The target was an HTH hxlR-type domain-containing protein.

Target sequence: MPRTRHTTLNCSPGCTVEATLELFGGKWKALILYHLFEEPVLRFGEFRHRLPNVTQRMLTNQLRELEADGLLSRTVFPVVPPHVEYRLTDLGKTLKPVIQALKTWGDQYAHSTERDKRLKQDQSAQITA

Starting minibinder sequence: REDPEDVFLGYFELQAVRGDTSPAAIRRAAAEAARYLRAEGYSEAEVREGKELGLDQFREMMQ

In silico complex, binder last:
Amino acid sequence: MPRTRHTTLNCSPGCTVEATLELFGGKWKALILYHLFEEPVLRFGEFRHRLPNVTQRMLTNQLRELEADGLLSRTVFPVVPPHVEYRLTDLGKTLKPVIQALKTWGDQYAHSTERDKRLKQDQSAQITA
Amino acid sequence: REDPEDVFLGYFELQAVRGDTSPAAIRRAAAEAARYLRAEGYSEAEVREGKELGLDQFREMMQ
């Protein structure tokens, strides 16, 4: 079954940004993708350890939605003991520059100290709009 | 060292791949996972918690 989050084809300018955010927006999906760029194969418990505030139900739902959207795959290995691995699909791998850009911006600006410095500078009333 | 929940999940997911997720099949899969973990030296508390977490995760996946 195709699993697109947008079912409407006629969008205003910028709607693909909204559609993209629906694929991995929110608290956990972007973090899940980030960790799969850092470690190409992860198991469910390994995600839980990397995301300690996520509930098991939330992590399960997030992984299911990412799989349904074609961004990661889940493989069951019939060995002893059997185990389940998560990997990025080829489509999921194309998100690396997007996730890296989020991280780069966040490293510089999402910390309250750096944003606080820039807010104080902008409020000094020397900025041309 | 493997998380007990991942071991239980592996056994449960293999049942789904084989097309048999009946309650009886899941109970047997849980027993196999527990037996493996006990043989690897996990405590009963670790096995019990791993089973509960693995079942919870598997149920969420089957919805």

All structures and shifts in binding described here were computed, and none was checked by experiment.

## Step 1: Y11I+E13I+M61Y+Q63Y

In the starting design, the first parent, binder Y11 lay against target P81 and P82, while E13 formed a salt bridge with target R74 and touched V76 and V84. Binder M61 contacted target R64 and R74, and Q63 grazed R64.

Predicted affinity fell sharply, and the variant could not be placed reliably on the target. Losing an aromatic ring and a charge pair together may have been responsible, but no single mutation could be blamed.

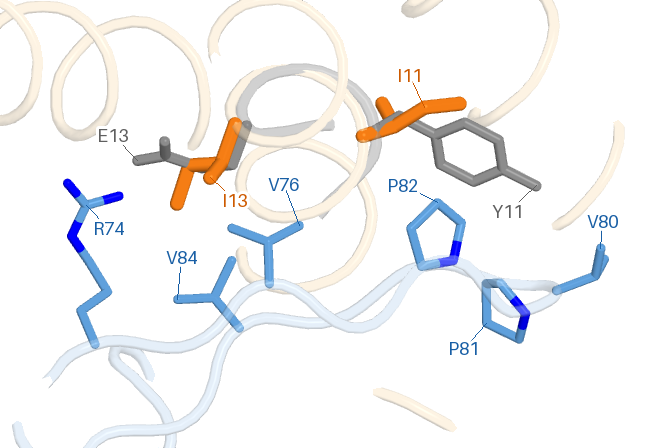
E13I and Y11I are overlaid on the parent's pose near target R74, P81 and P82, with old side chains gray, new ones orange and target residues blue. The close-ups each come from a single predicted structure, whose polar contacts are dashed; the text follows the consensus of the predictions, so the two can differ.

## Step 2: G10F

G10, in the binder's first helix, made only glancing contact with target V76, P82, H83 and V84.

The mutation was predicted to impair binding and left no dependable model of the complex. Glycine lets a helix approach another surface closely, so there was probably too little room for a phenyl ring.

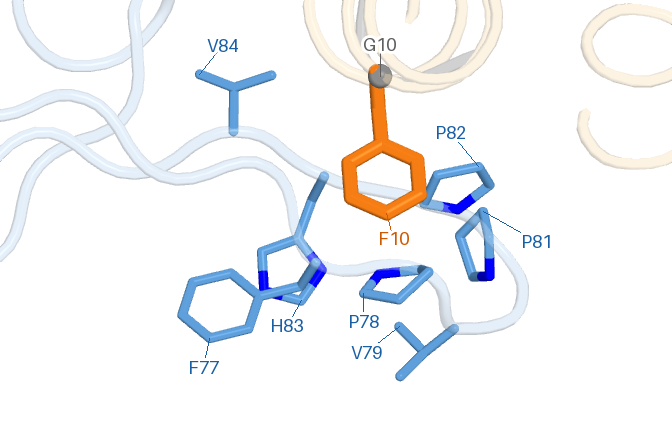
G10F is overlaid on the parent's pose beside target P82, H83 and V84.

## Step 3: E5L+E13M+Q15A+D56E

Binder E5 and E13 formed salt bridges with target R48 and R74, respectively. Binder Q15 had no consistent partner, and D56 only brushed target Q56.

The modelled interaction got weaker, and its geometry was uncertain. Removing two salt bridges was one possible cause, although a group result could not show whether each mutation was harmful.

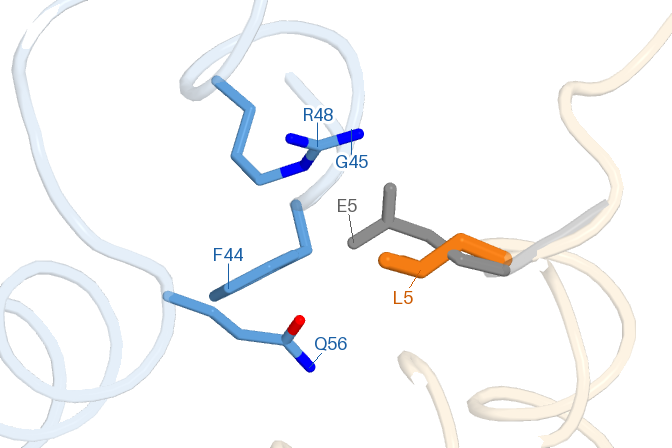
E5L is superimposed on the parent's pose near target F44 and R48.

## Step 4: Y36W

Y36, in the binder's second helix, rested against target P81.

Predicted affinity was essentially unchanged, and the parent kept its tyrosine. Tryptophan contacted the same proline, suggesting that one aromatic ring already covered the useful surface.

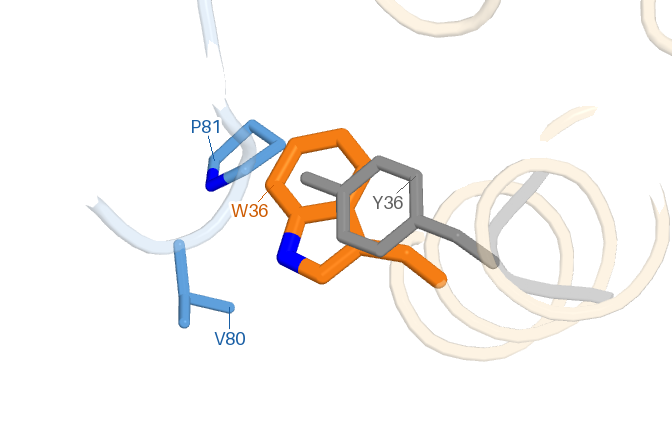
Y36W is shown beside target V80 and P81.

## Step 5: E13L

Binder E13 did two jobs, pairing its charge with target R74 while lying against target V76 and V84.

Computed binding stayed about level, and the mutation was not kept. The binder adopted a different pose, with L13 against target V76 and P78. Nonpolar contact may have offset the lost salt bridge, though the shift complicated the comparison.

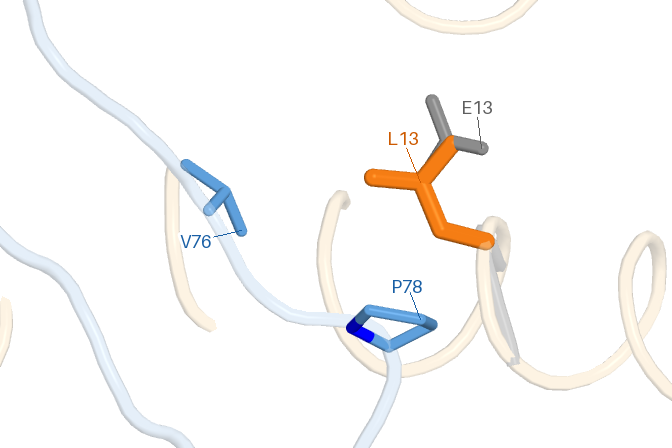
E13L appears with target V76 and P78, with the parent laid onto the new pose.

## Step 6: E5Y+D6F+V17L+E60D

Binder D6 touched target R43 and hydrogen-bonded to the backbone of F44 and G45, while binder E5 paired with target R48. Binder V17 met target V76, and E60 contacted target R57, T60 and R64.

Together these mutations lowered predicted affinity, and no trustworthy pose emerged. A phenylalanine side chain cannot make aspartate's hydrogen bonds, which made D6F a plausible contributor.

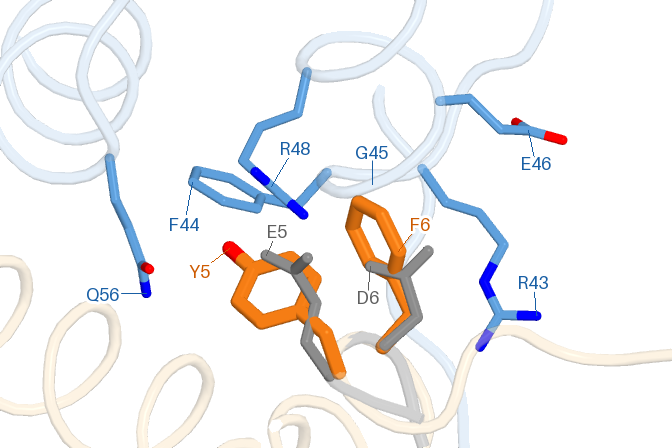
D6F and E5Y are overlaid on the parent's pose near target R43, F44, G45 and R48.

## Step 7: D6R+Y11V+Y36V+Q57Y

Binder D6 held the target backbone at F44 and G45, and both tyrosines touched target P81. Q57, in the binder's third helix, sat against target F44, Q56 and T60.

The modelled interaction became much weaker, with no clear placement. Arginine would bring positive charge close to target R43, and two small valines would probably cover the proline less well than the rings had.

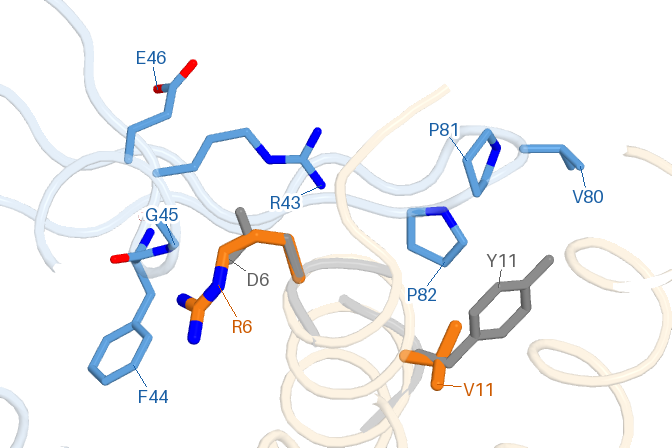
D6R and Y11V are superimposed on the parent's pose with target R43, F44, P81 and P82.

## Step 8: Y11L

Binder Y11 leaned on P81 and P82, in a proline-rich loop of the target.

Leucine was predicted to impair binding, and its contacts could not be established. This single mutation suggested that hydrophobicity alone was insufficient here. Aromatic faces often stack well against proline rings, an arrangement that branched leucine cannot reproduce.

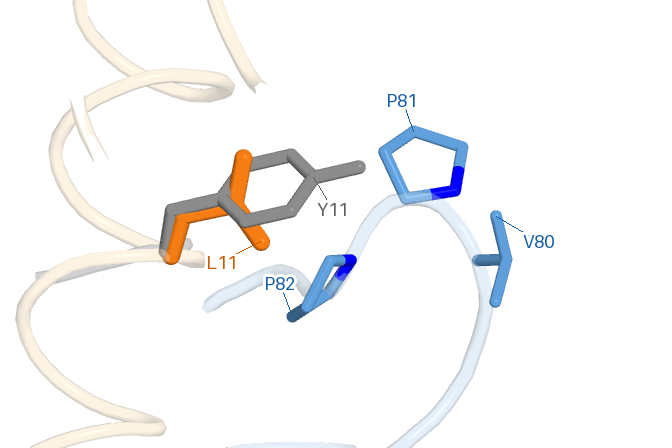
Y11L is shown next to target V80, P81 and P82.

## Step 9: Y11F+E13H+L14F+D56V

Binder Y11 and L14 together covered target P78, P81 and P82. Binder E13 paired with target R74, and D56 lightly touched target Q56.

There was a large fall in predicted affinity, and the complex was poorly defined. Keeping a ring at position 11 did not protect this combination, which may have suffered from the missing salt bridge or crowding at position 14.

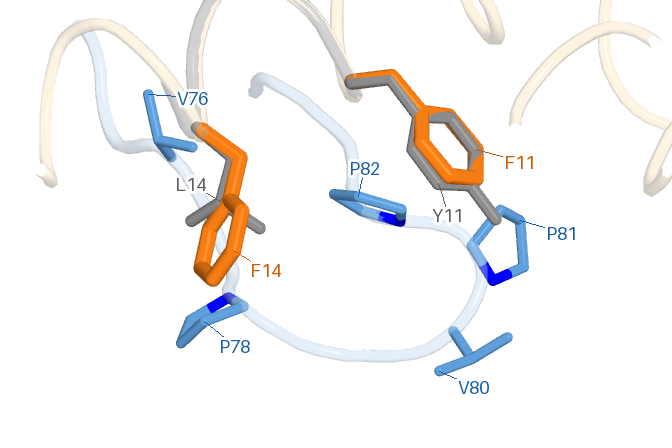
L14F and Y11F are overlaid on the parent's pose beside target P78, P81 and P82.

## Step 10: E13A

This mutation trimmed the binder glutamate that reached target R74, V76 and V84 to a methyl side chain.

The modelled interaction weakened, leaving no reliable pose. Leucine had removed the same charge without an evident cost, so alanine was probably too small to offer compensating contact.

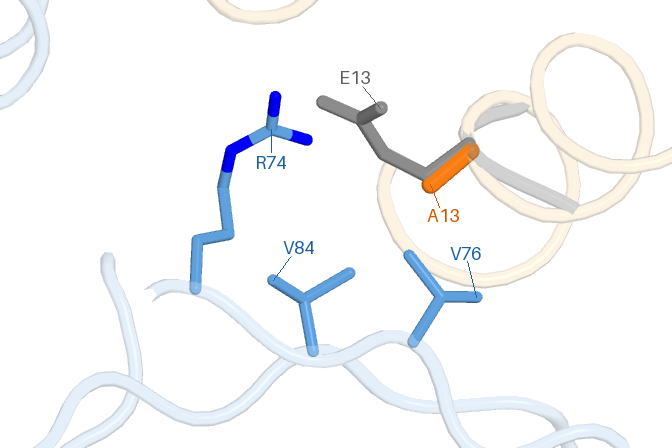
E13A is superimposed on the parent's pose near target R74, V76 and V84.

## Step 11: D6Q+Q57M+E60K+M61I

Binder D6 bonded to the backbone of target F44 and G45. Along the binder's third helix, Q57 touched target F44, Q56 and T60, E60 lay against target R57 and T60, and the backbones of E60 and M61 bonded to target R64.

Predicted affinity dropped, and the new contacts remained uncertain. Lysine may have been repelled by the nearby target arginines, while glutamine lacked both the charge and the short reach of aspartate.

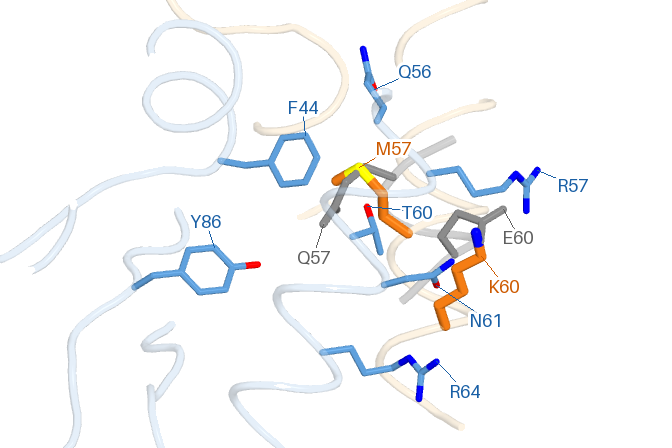
E60K and Q57M are shown with target F44, Q56, R57, T60 and R64.

## Step 12: D6K+L14V+Y36V+M62Y

Binder D6 sat against target R43, L14 against target P78 and P82, and Y36 against target P81. Binder M62 only skimmed target R64.

This set was predicted to impair binding severely and gave no convincing pose. Charge reversal beside R43 and reduced coverage of the prolines were both reasonable explanations. The starting design was still the parent.

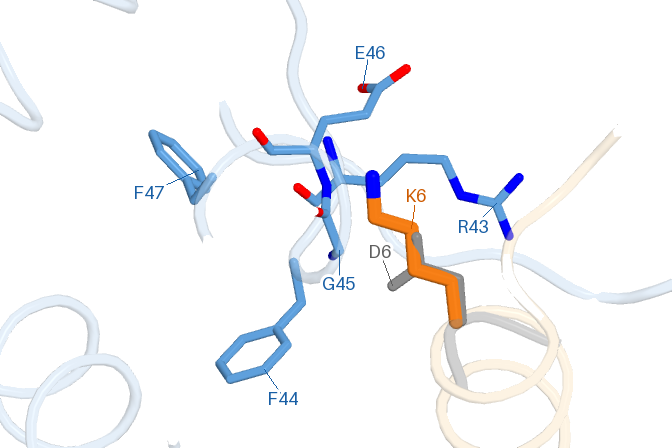
D6K is overlaid on the parent's pose near target R43, F44 and G45.

## Step 13: Q57V

Binder Q57 placed a flexible, polar side chain against target F44, Q56 and T60.

Predicted affinity rose sharply, and this variant became the parent. V57 retained contact with target F44 and Q56, while binder D3 gained packing against target G45 and H49. A compact hydrocarbon probably suited the F44 ring better than an amide, which is costly to shield from water without a hydrogen-bond partner. Because the mutation came alone, the gain could be assigned to it.

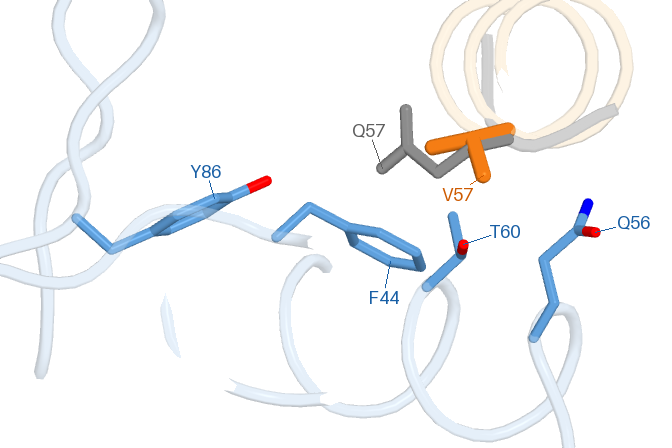
Q57V is shown among target F44, Q56, T60 and Y86.

## Step 14: V17E+D56E+V57I+E60M

In the new parent, V17 touched target V76, D56 grazed target Q56, and V57 met target F44 and Q56. Binder E60 now formed a salt bridge with target R57, besides contacting T60 and R64.

The modelled interaction got weaker. Binder E56 gained a hydrogen bond to target Q56 and I57 kept valine's partners, but E17 scarcely reached target V76. Binder M60 lay against target R57 without the salt bridge, and binder L9 lost target F44. The reduced nonpolar contact may have outweighed the new hydrogen bond.

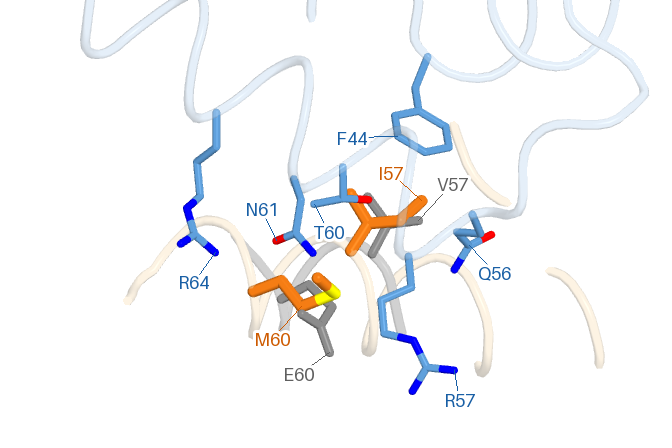
E60M and V57I appear with target F44, Q56, R57 and T60.

## Step 15: D3H+V7W+L9W+Y36W

Binder D3 touched target G45 and hydrogen-bonded to H49, while V7 brushed target R43, P81 and P82. Binder L9 and Y36 rested on target F44 and P81, respectively.

Predicted affinity fell steeply, even though new contacts appeared. Binder H3 added target E46, W9 added target R74, V84 and Y86, and W7 settled on target P81 as W36 moved to V80. These contacts did not explain the loss, although fitting three tryptophans may have strained the interface.

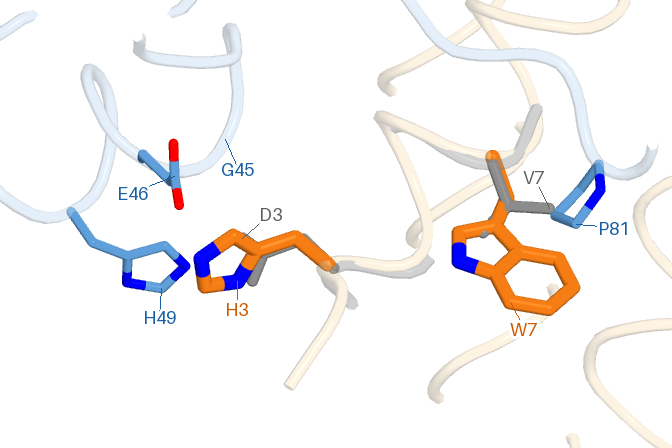
D3H and V7W are shown with target G45, E46, H49 and P81.

## Step 16: E13Q

Binder E13 still paired with target R74 and lay against V76 and V84. Glutamine has nearly the same shape but no charge.

The swap was predicted to impair binding. Q13 kept both valine contacts and made a hydrogen bond to R74 in place of the salt bridge. Alongside the leucine and alanine results, this suggested that losing the charge was costly unless a sizeable hydrophobic side chain compensated.

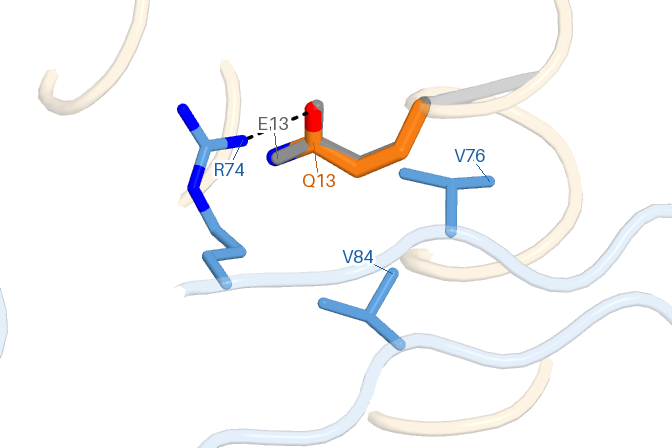
E13Q is shown beside target R74, V76 and V84.

## Step 17: L9W+G10F+Y11D+D56T

Binder L9 touched target F44, G10 lay close to target P82, H83 and V84, and Y11 covered target P81 and P82. Binder D56 had marginal contact with target Q56.

The modelled interaction weakened greatly, and no pose could be trusted. G10F and a replacement of Y11 had each been unfavorable alone, so crowding and loss of the ring probably contributed. The parent continued to carry only Q57V.

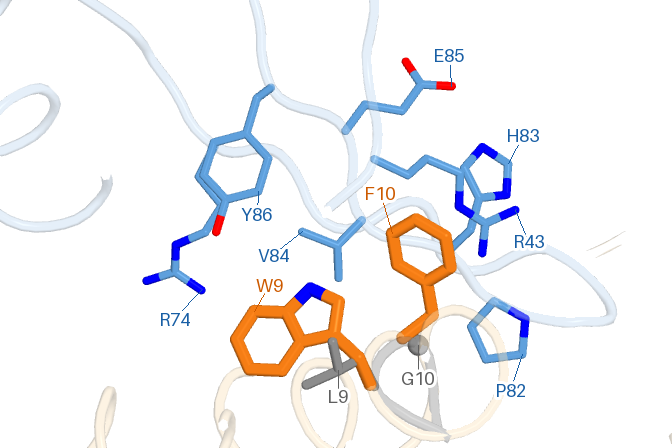
G10F and L9W are overlaid on the parent's pose near target R74, P82, H83, V84 and Y86.

## Step 18: E5L+E13M+E52R+E60L

Binder E5, E13 and E60 formed salt bridges with target R48, R74 and R57, respectively. Binder E52 had no lasting contact with the target.

Predicted affinity rose, and all four mutations were kept. L5 packed against target F44 and R48, M13 against target V76 and V84, and L60 against target R57 and T60, retaining its backbone bond to R64. Binder D3 gained a salt bridge with target R48 while losing its packing on G45 and H49. Binder D56 also hydrogen-bonded to target Q56, and M61 reached target F44.

Nonpolar packing and the new polar contacts apparently more than repaid the lost salt bridges, although no mutation could be credited individually. E5L+E13M had also been part of the unfavorable step 3, so the accompanying mutations or the V57 background evidently mattered.

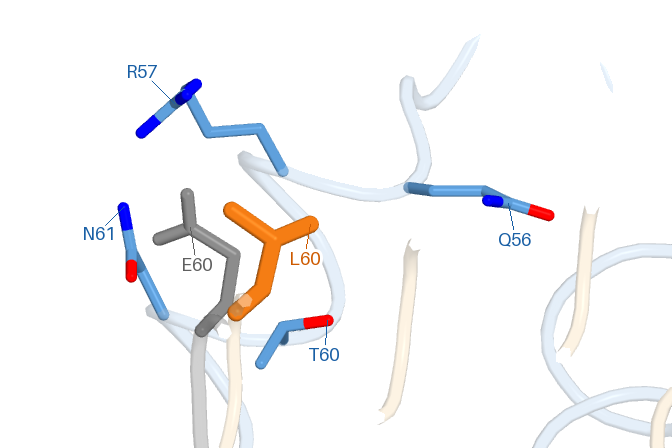
E60L is shown with target Q56, R57, T60 and N61.

## What the predictions favored

The best design was the step 18 variant, carrying E5L+E13M+E52R+Q57V+E60L. Its predicted affinity was far above that of the starting design, and its interface was modelled with confidence.

Final sequence: REDPLDVFLGYFMLQAVRGDTSPAAIRRAAAEAARYLRAEGYSEAEVREGKRLGLDVFRLMMQ

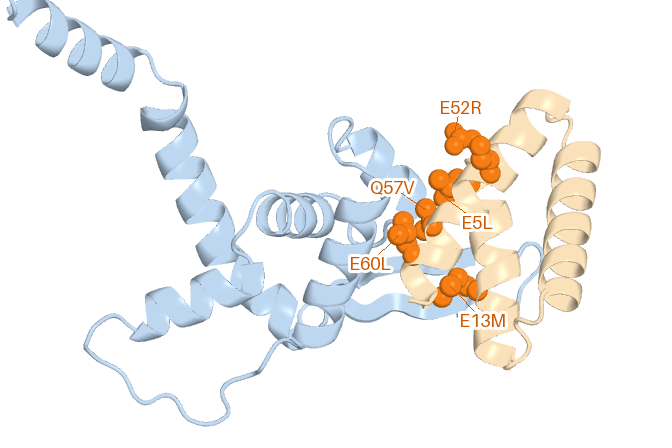
The final complex is shown with the target pale blue, the binder pale orange and side chains that differ from the start as orange spheres.

The predictions favored nonpolar side chains around target F44. The clearest evidence was for a compact valine at binder position 57, joined in the final model by L5, L9 and M61. Beside that cluster, binder L60 lay along target R57 and T60.

Target V76, V84 and the prolines between them formed a second nonpolar patch, covered by binder Y11, M13, L14, V17 and Y36. Tyrosine was preferred to leucine at position 11, whereas tyrosine and tryptophan served about equally at 36. Position 13 appeared to need either a glutamate paired with target R74 or a substantial hydrophobic side chain.

Acidic residues remained near the binder's N terminus, with E2 paired to target R43, D3 bonded to target R48 and H49, and D6 holding the target backbone at F44 and G45. Every variant that replaced D6 lost predicted affinity, though each also carried other mutations.

The predictions argued against a bulky replacement for binder G10 and against alanine or glutamine at position 13. Less directly, the combined mutations cautioned against positive charge at positions 6 and 60, an acid at 17, and loading the interface with several tryptophans at once.